A minibinder against DinB, mutation by mutation

We start with a 65-residue minibinder whose second and third helices lie against the damage-inducible protein DinB from Bacillota, covering a site made largely of loops. Every structure and outcome here is computed, with binding predicted from how a model scores the interface and never measured.

The target sequence is: MGELLTPASLLEMMEGNRRLTLRVIEAFPEEELFHFKAAEAMRPFSEMVVEFLEIEEAYIRGIVTGEWVLRAPEGLDTKQKLLDACAAVRQRTRELWPQITVERLLTEERDNLFGPQPQTNLSRLIYALENEIHHRGQGYTYLRMLGIQPPPFYVR

The starting binder is: MEFPGKDPAARAFVRELLEKARAAKTPSEKWAVYREFSGKLGKQKFSDEYFELVQRYLMAIALPQ

Modelled complex:
């Protein structure tokens, strides 16, 4: 059953999904990107982006090194800085990607970040992708509430 | 808050977590608490049972919705 999902095809899925995310960030007016919330208990879209960038970076580093650390970014207080952070995190992912082999993806191990049960590293990367998709969907809802037509979600 | 485990280190961990999370008023502040305590959890030498229990409490208390 070879090649249903390869590391290369997984990275391409992550890349296509990041391109959609960048278009959503671009579509937000600067003020609303950092301050608009659909409800008092929710976050601005910028904070959701920071979260899934932290998760990607933590999981990629953890899969490669065994060190599971969430790191707070500093000074992401403009749209351009947020876009630059998206690019920087993904560039580091690309640099580490040759170490993310099929064997590493299928390895079952525990981390201190999310989920108390051992899980495969593939499931961690799927969760990082799911988290980005989930929050991008909230961003689409935010844009609609602001009267802004979101970019086509199916164009990668 | 009543943590069911008896291990003193696990009880101290959860007590500190509850204190910090109670002070966190926004989802961003809760995320910061989550970040701090997930790091602390990674440095603790809990048994597998206590690691899982403490992590479930961490998620329930500090993971923002």
């Amino acid at each position: 059953m070879g090649e249903l999902l390869t590391p290369a095809s997984l990275l391409e899925m992550m890349e296509g999904n990041r391109r959609l995310t960048l278009r959503v960030i671009e579509a937000f007016p600067e003020e609303e990107l950092f301050h608009f919330k659909a409800a008092e208990a929710m976050r601005p879209f910028s904070e959701m982006v920071v979260e899934f960038l932290e998760i990607e970076e933590a999981y990629i580093r953890g899969i490669v090194t065994g060190e599971w650390v969430l790191r707070a970014p500093e000074g992401l207080d403009t749209k351009q800085k947020l876009l630059d952070a998206c690019a920087a995190v993904r560039q580091r992912t690309r640099e580490l990607w040759p170490q993310i082999t099929v064997e590493r993806l299928l390895t079952e191990e525990r981390d201190n970040l999310f989920g108390p049960q051992p899980q495969t590293n593939l499931s961690r990367l799927i969760y990082a992708l799911e988290n980005e998709i989930h929050h991008r969907g909230q961003g689409y809802t935010y844009l609609r509430m602001l009267g802004i037509q979101p970019p086509p979600f199916y164009v990668r | 808050m009543e943590f069911p485990g008896k291990d003193p280190a696990a009880r101290a961990f959860v007590r500190e977590l509850l204190e910090k999370a109670r002070a966190a008023k926004t989802p961003s502040e809760k995320w910061a608490v989550y970040r701090e305590f997930s790091g602390k959890l990674g440095k603790q030498k809990f048994s597998d049972e206590y690691f899982e229990l403490v992590q479930r409490y961490l998620m329930a208390i500090a993971l923002p919705q």

On the binder's second helix, W31 and Y34 settle against the target's L70 and F114, while R35 forms a salt bridge with the target's E54. The third helix follows the target loop from R110 to P116, bringing in the binder's D48, F51, E52, Q55 and R56. Each new design is built on, and compared with, the best so far, which we call the parent.

We begin with Y34F, on the second helix, and predicted binding is stronger. Removing the hydroxyl costs a hydrogen bond to the backbone of the target's L113, but the ring still rests against L70, L113 and F114. Meanwhile, the binder's Q55 shifts its hydrogen bond from the target backbone at N112 to L113. This greasy patch seems content with a plain ring, and the design becomes the parent.

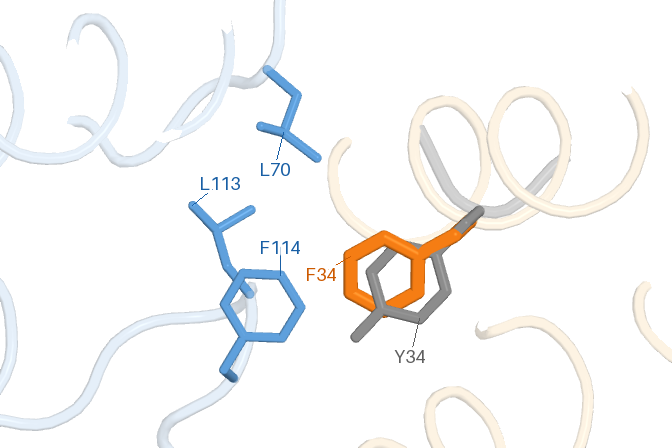
Y34F is shown with the old side chain in gray, the new one in orange, and the target's L70, L113 and F114 in blue. Throughout, dashed lines are the polar contacts of just the one model drawn; a bond that most other predictions lack is treated as absent in the text.

Next, F34L+R35Q+F51L ranks far lower. The model cannot place this binder reliably, so we reason from the parent. Two aromatic rings are gone, one from the hydrophobic patch and one from beside the target's R110, D111 and N112, and glutamine lacks the charge for a salt bridge to the target's E54. Any of these could be responsible.

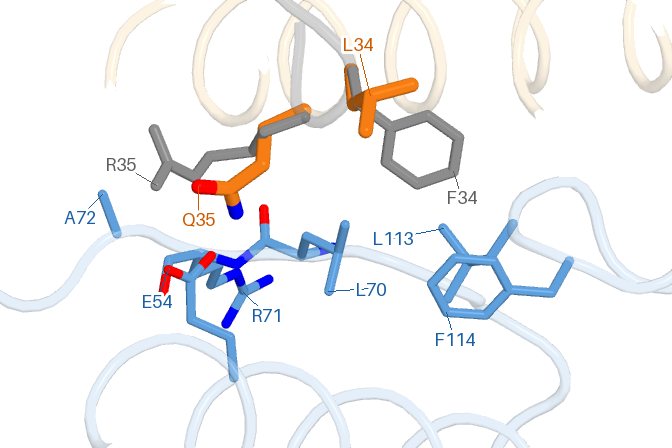
R35Q and F34L are overlaid on the parent's pose, near the target's E54, L70, L113 and F114.

F34I+F51L+E52K is a much poorer predicted binder, again with no dependable placement. The same two rings become aliphatic, and the charge reverses at position 52, which in the parent touches the target's P116 and hydrogen bonds to Q117. We may suspect the rings, but neither is removed on its own.

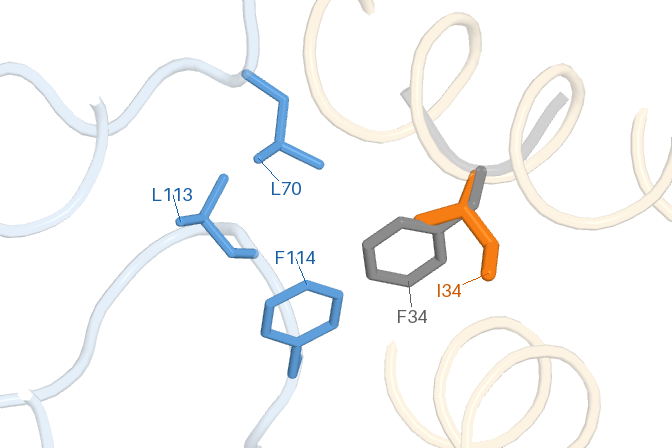
F34I appears with the target's L70, L113 and F114.

With L41S, predicted binding is much weaker, and the arrangement of the complex becomes uncertain. The parent's leucine, on the second helix, leans on the target's N112. A small polar serine may give up that packing or unsettle the binder's own fold; the contact alone hardly explains so large a drop.

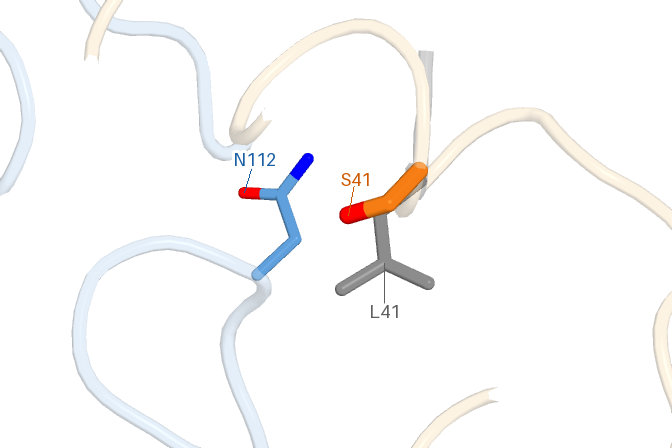
L41S is shown beside the target's N112.

W31N+G39L+Q55M is far inferior by the score and yields no trustworthy pose. The parent's tryptophan spans the target's E51, E54, I55, L70 and F114, a surface asparagine is too small to cover. Leucine also adds bulk where glycine only grazes the target's N112, and methionine cannot replace glutamine's hydrogen bond to the target backbone. We cannot separate these effects.

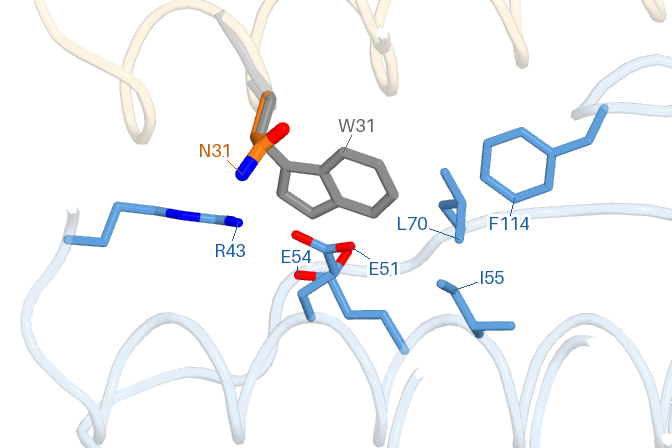
W31N is superimposed on the parent's pose, among the target's E51, E54, I55, L70 and F114.

W31V, by itself, is expected to be a much weaker binder, and the model finds no convincing fit. Valine is hydrophobic, but it has neither the broad face of tryptophan nor the ring NH that can hydrogen bond to the target's E54. Greasiness alone is apparently not enough here.

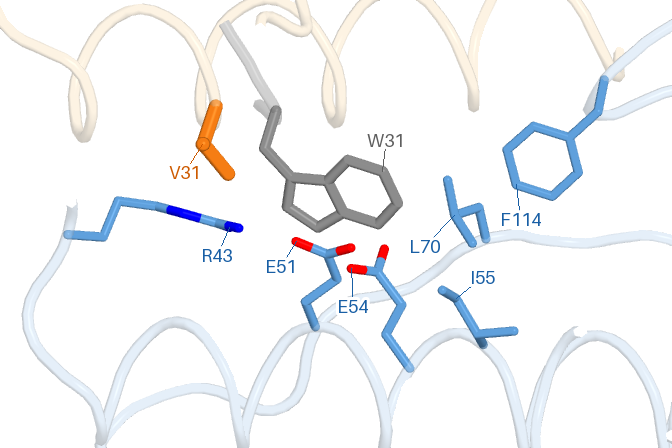
W31V is seen with the target's E51, E54, I55, L70 and F114.

On the third helix, R56P ranks lower. Arginine only brushes the target's P116, whereas proline sits against it, so lost contact is not the explanation. Proline lacks the backbone NH that a helix relies on, and the likely cost is strain within the binder.

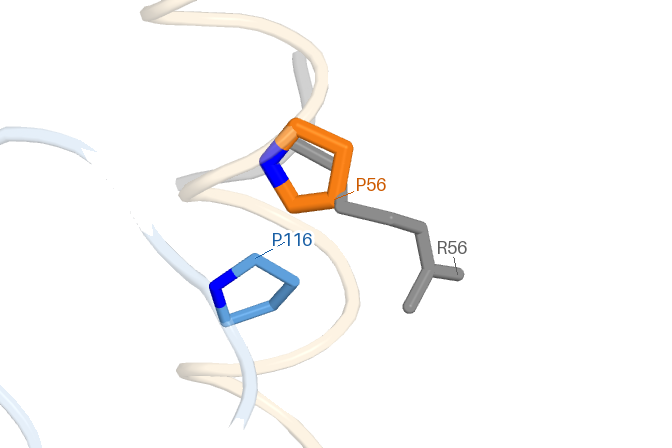
R56P is drawn next to the target's P116.

S38A+G39N+R56L, still built on the Y34F parent, is a better predicted binder. Alanine preserves what serine does, touching the target's L113 and hydrogen bonding through its own backbone to N112. Asparagine reaches a different target loop, meeting V69 and hydrogen bonding to the backbone of L70. Leucine nestles against the target's P116, and the binder's Q55 returns its hydrogen bond to the target's N112. The new link from position 39 is an attractive explanation, although this design cannot apportion the credit. All three mutations carry forward.

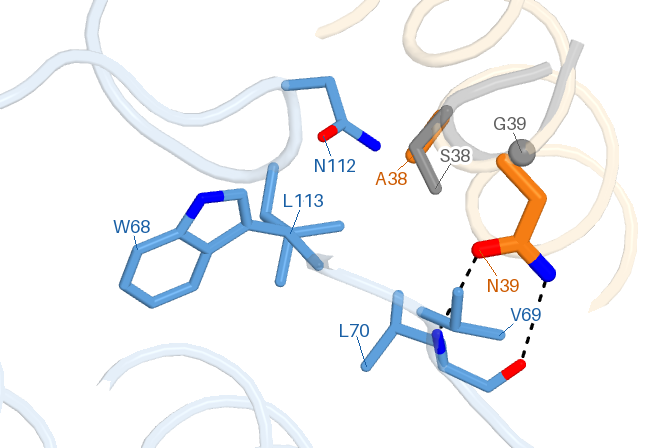
S38A and G39N are shown with the target's V69, L70, N112 and L113.

For S28D+R35E+L56A, predicted binding is far weaker, with no reliable pose to inspect. Aspartate brings negative charge near the target's E47, and glutamate replaces the arginine paired with the target's E54. Repulsion from this acidic helix is plausible, though alanine also offers less surface to the target's P116.

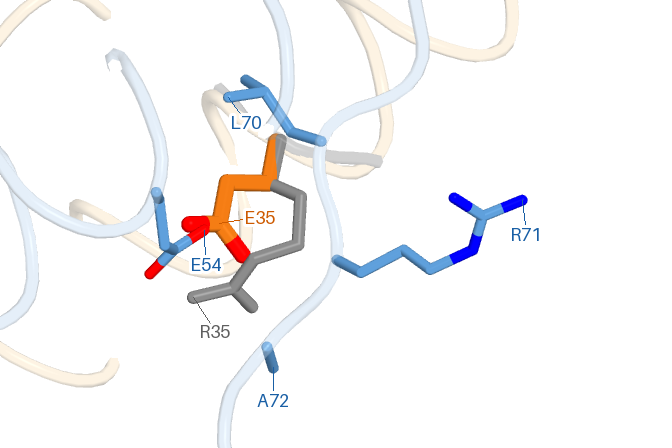
R35E is laid over the parent's pose, beside the target's E54, L70, R71 and A72.

E52Q ranks about level with the parent. Both the acid and the amide lie against the target's P116, suggesting that the negative charge contributes little here. The binder's M59 loses touch with the target's G115 at no evident cost, and we keep E52.

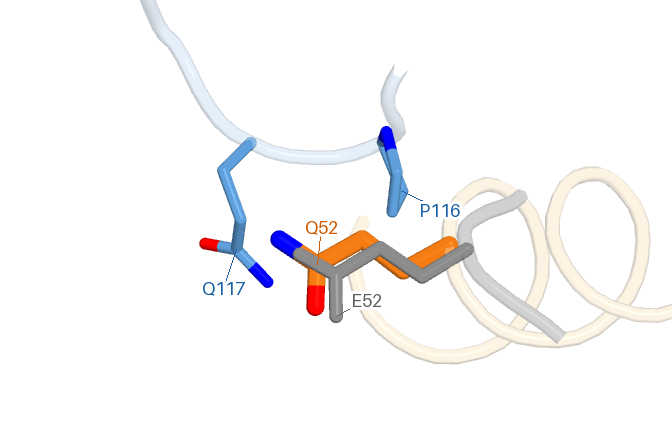
E52Q appears alongside the target's P116 and Q117.

Q55S, on the third helix, is superior by the score. Glutamine hydrogen bonds to the target backbone at D111 and N112; serine gives up both bonds and simply rests on P116. Elsewhere, the binder's P27 gains contact with the target's A41 and M42, and the binder's E52 with the target's Q117. Perhaps the shorter side chain lets the whole binder seat more comfortably. This design is our new parent.

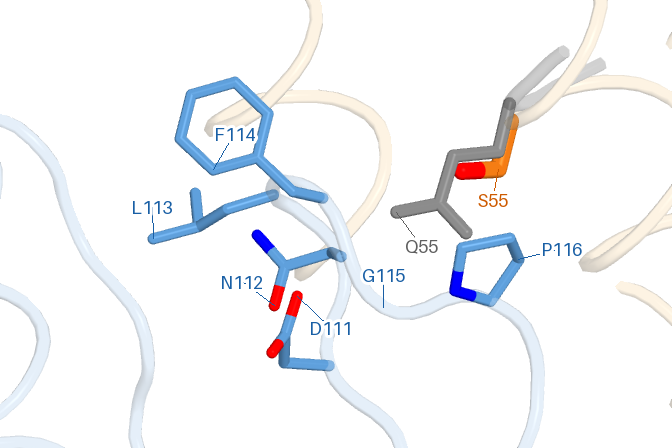
Q55S is shown along the target loop from D111 to P116.

A38I+N39L+F51R is expected to be a far weaker binder, and its position on the target is unresolved. Isoleucine may crowd the target's L113, leucine has no side-chain group to hydrogen bond with the target's L70, and arginine puts positive charge beside the target's R110. Each is a reasonable suspect.

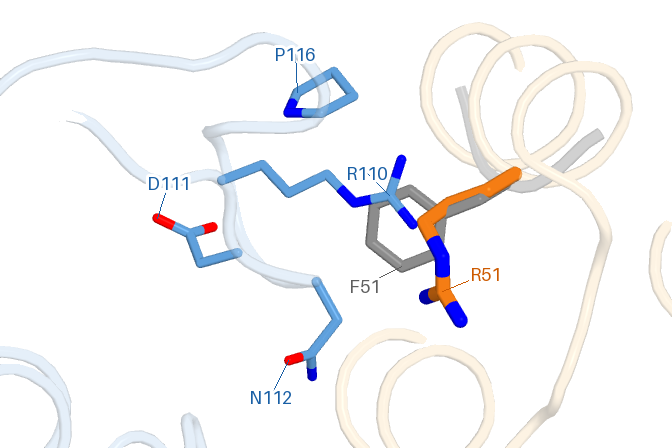
F51R is placed on the parent's pose, with the target's R110, D111, N112 and P116.

S28M leaves predicted binding essentially unchanged. On the second helix, serine's hydrogen bond to the target's E47 gives way to methionine packing against E47 and V50. It looks like an even trade, and the parent keeps its serine.

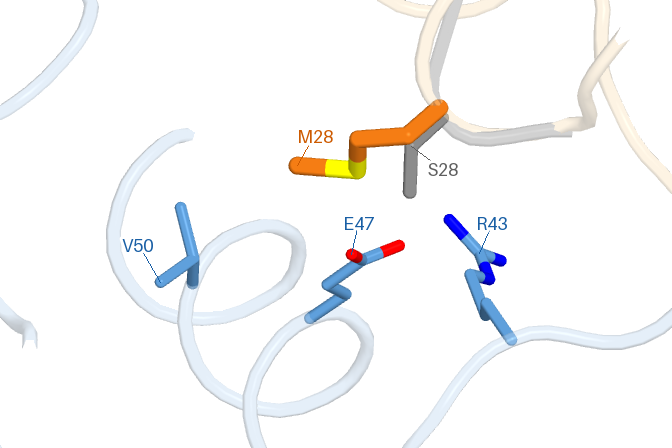
S28M is seen near the target's R43, E47 and V50.

N39F+F51H+L56R ranks much lower. Phenylalanine finds no lasting contact, so the link to the target's V69 and L70 disappears. Histidine still meets the target's R110 and N112 and adds a hydrogen bond to the backbone of D111, while arginine stays against P116. Farther off, the binder's P27 leaves the target's A41 and M42, and the binder's W31 leaves the target's I55. Position 39 is the most visible casualty, but the other mutations may contribute.

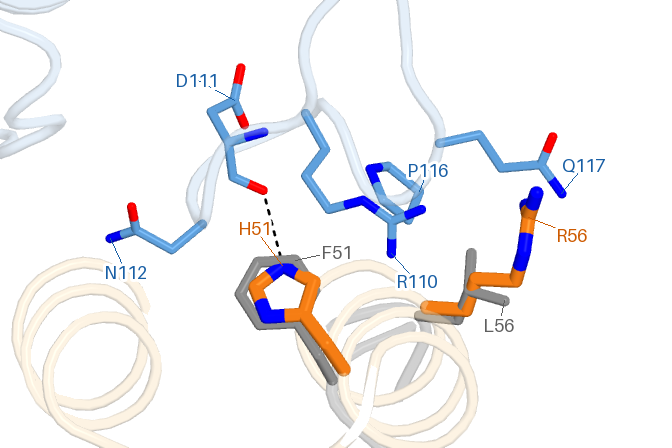
F51H and L56R are drawn with the target's R110, D111, N112 and P116.

N39G restores the original glycine and is a much poorer predicted binder. The contact with the target's V69 and the hydrogen bond to L70 vanish, leaving only a glancing touch on N112. The binder's P27 and A38 lose packing as well. This single mutation shows that asparagine matters in this parent, probably by tethering the target loop, though glycine may also loosen the helix.

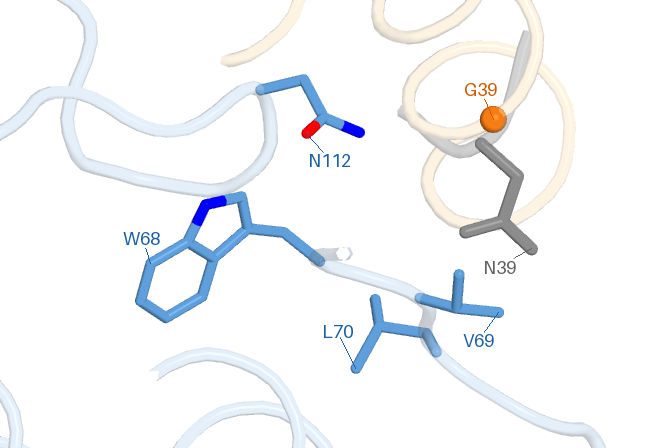
N39G is shown with the target's W68, V69, L70 and N112.

L56V is about equal by the score. The shorter valine scarcely reaches the target's P116, and the binder's P27 slips away from the target's M42. Close packing at position 56 therefore seems dispensable, and the parent stays as it is.

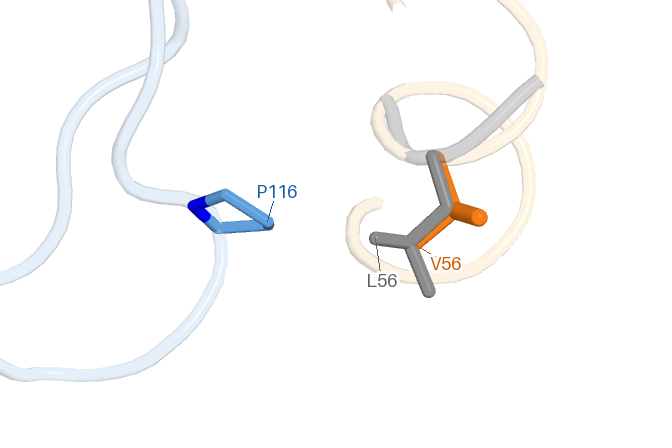
L56V appears beside the target's P116.

The best design overall is thus Y34F+S38A+G39N+Q55S+R56L. It ranks far higher than the start, and its interface is modelled with confidence.

Its sequence is: MEFPGKDPAARAFVRELLEKARAAKTPSEKWAVFREFANKLGKQKFSDEYFELVSLYLMAIALPQ

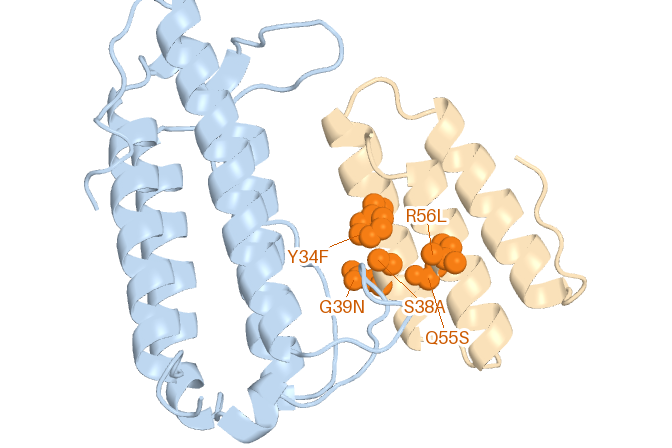
The whole final complex has the target in pale blue and the binder in pale orange, with side chains that differ from the start as orange spheres.

So what does DinB want from a binder? Along the second helix, the predictions favor tryptophan at 31 to span the target's acidic helix and hydrophobic patch, phenylalanine over tyrosine at 34, asparagine at 39 to reach the backbone of the target's L70, and leucine at 41. They are also consistent with keeping arginine at 35, a small residue at 38 and phenylalanine at 51, although that evidence comes only from combined mutations. On the third helix, they favor a small serine over glutamine at 55, even at the price of hydrogen bonds.

Binder positions 28, 52 and 56 allow some freedom. The predictions argue against shrinking W31 or L41, removing the amide at 39 or putting proline at 56 and, more tentatively, against facing the target's E47 and E54 with negative charge.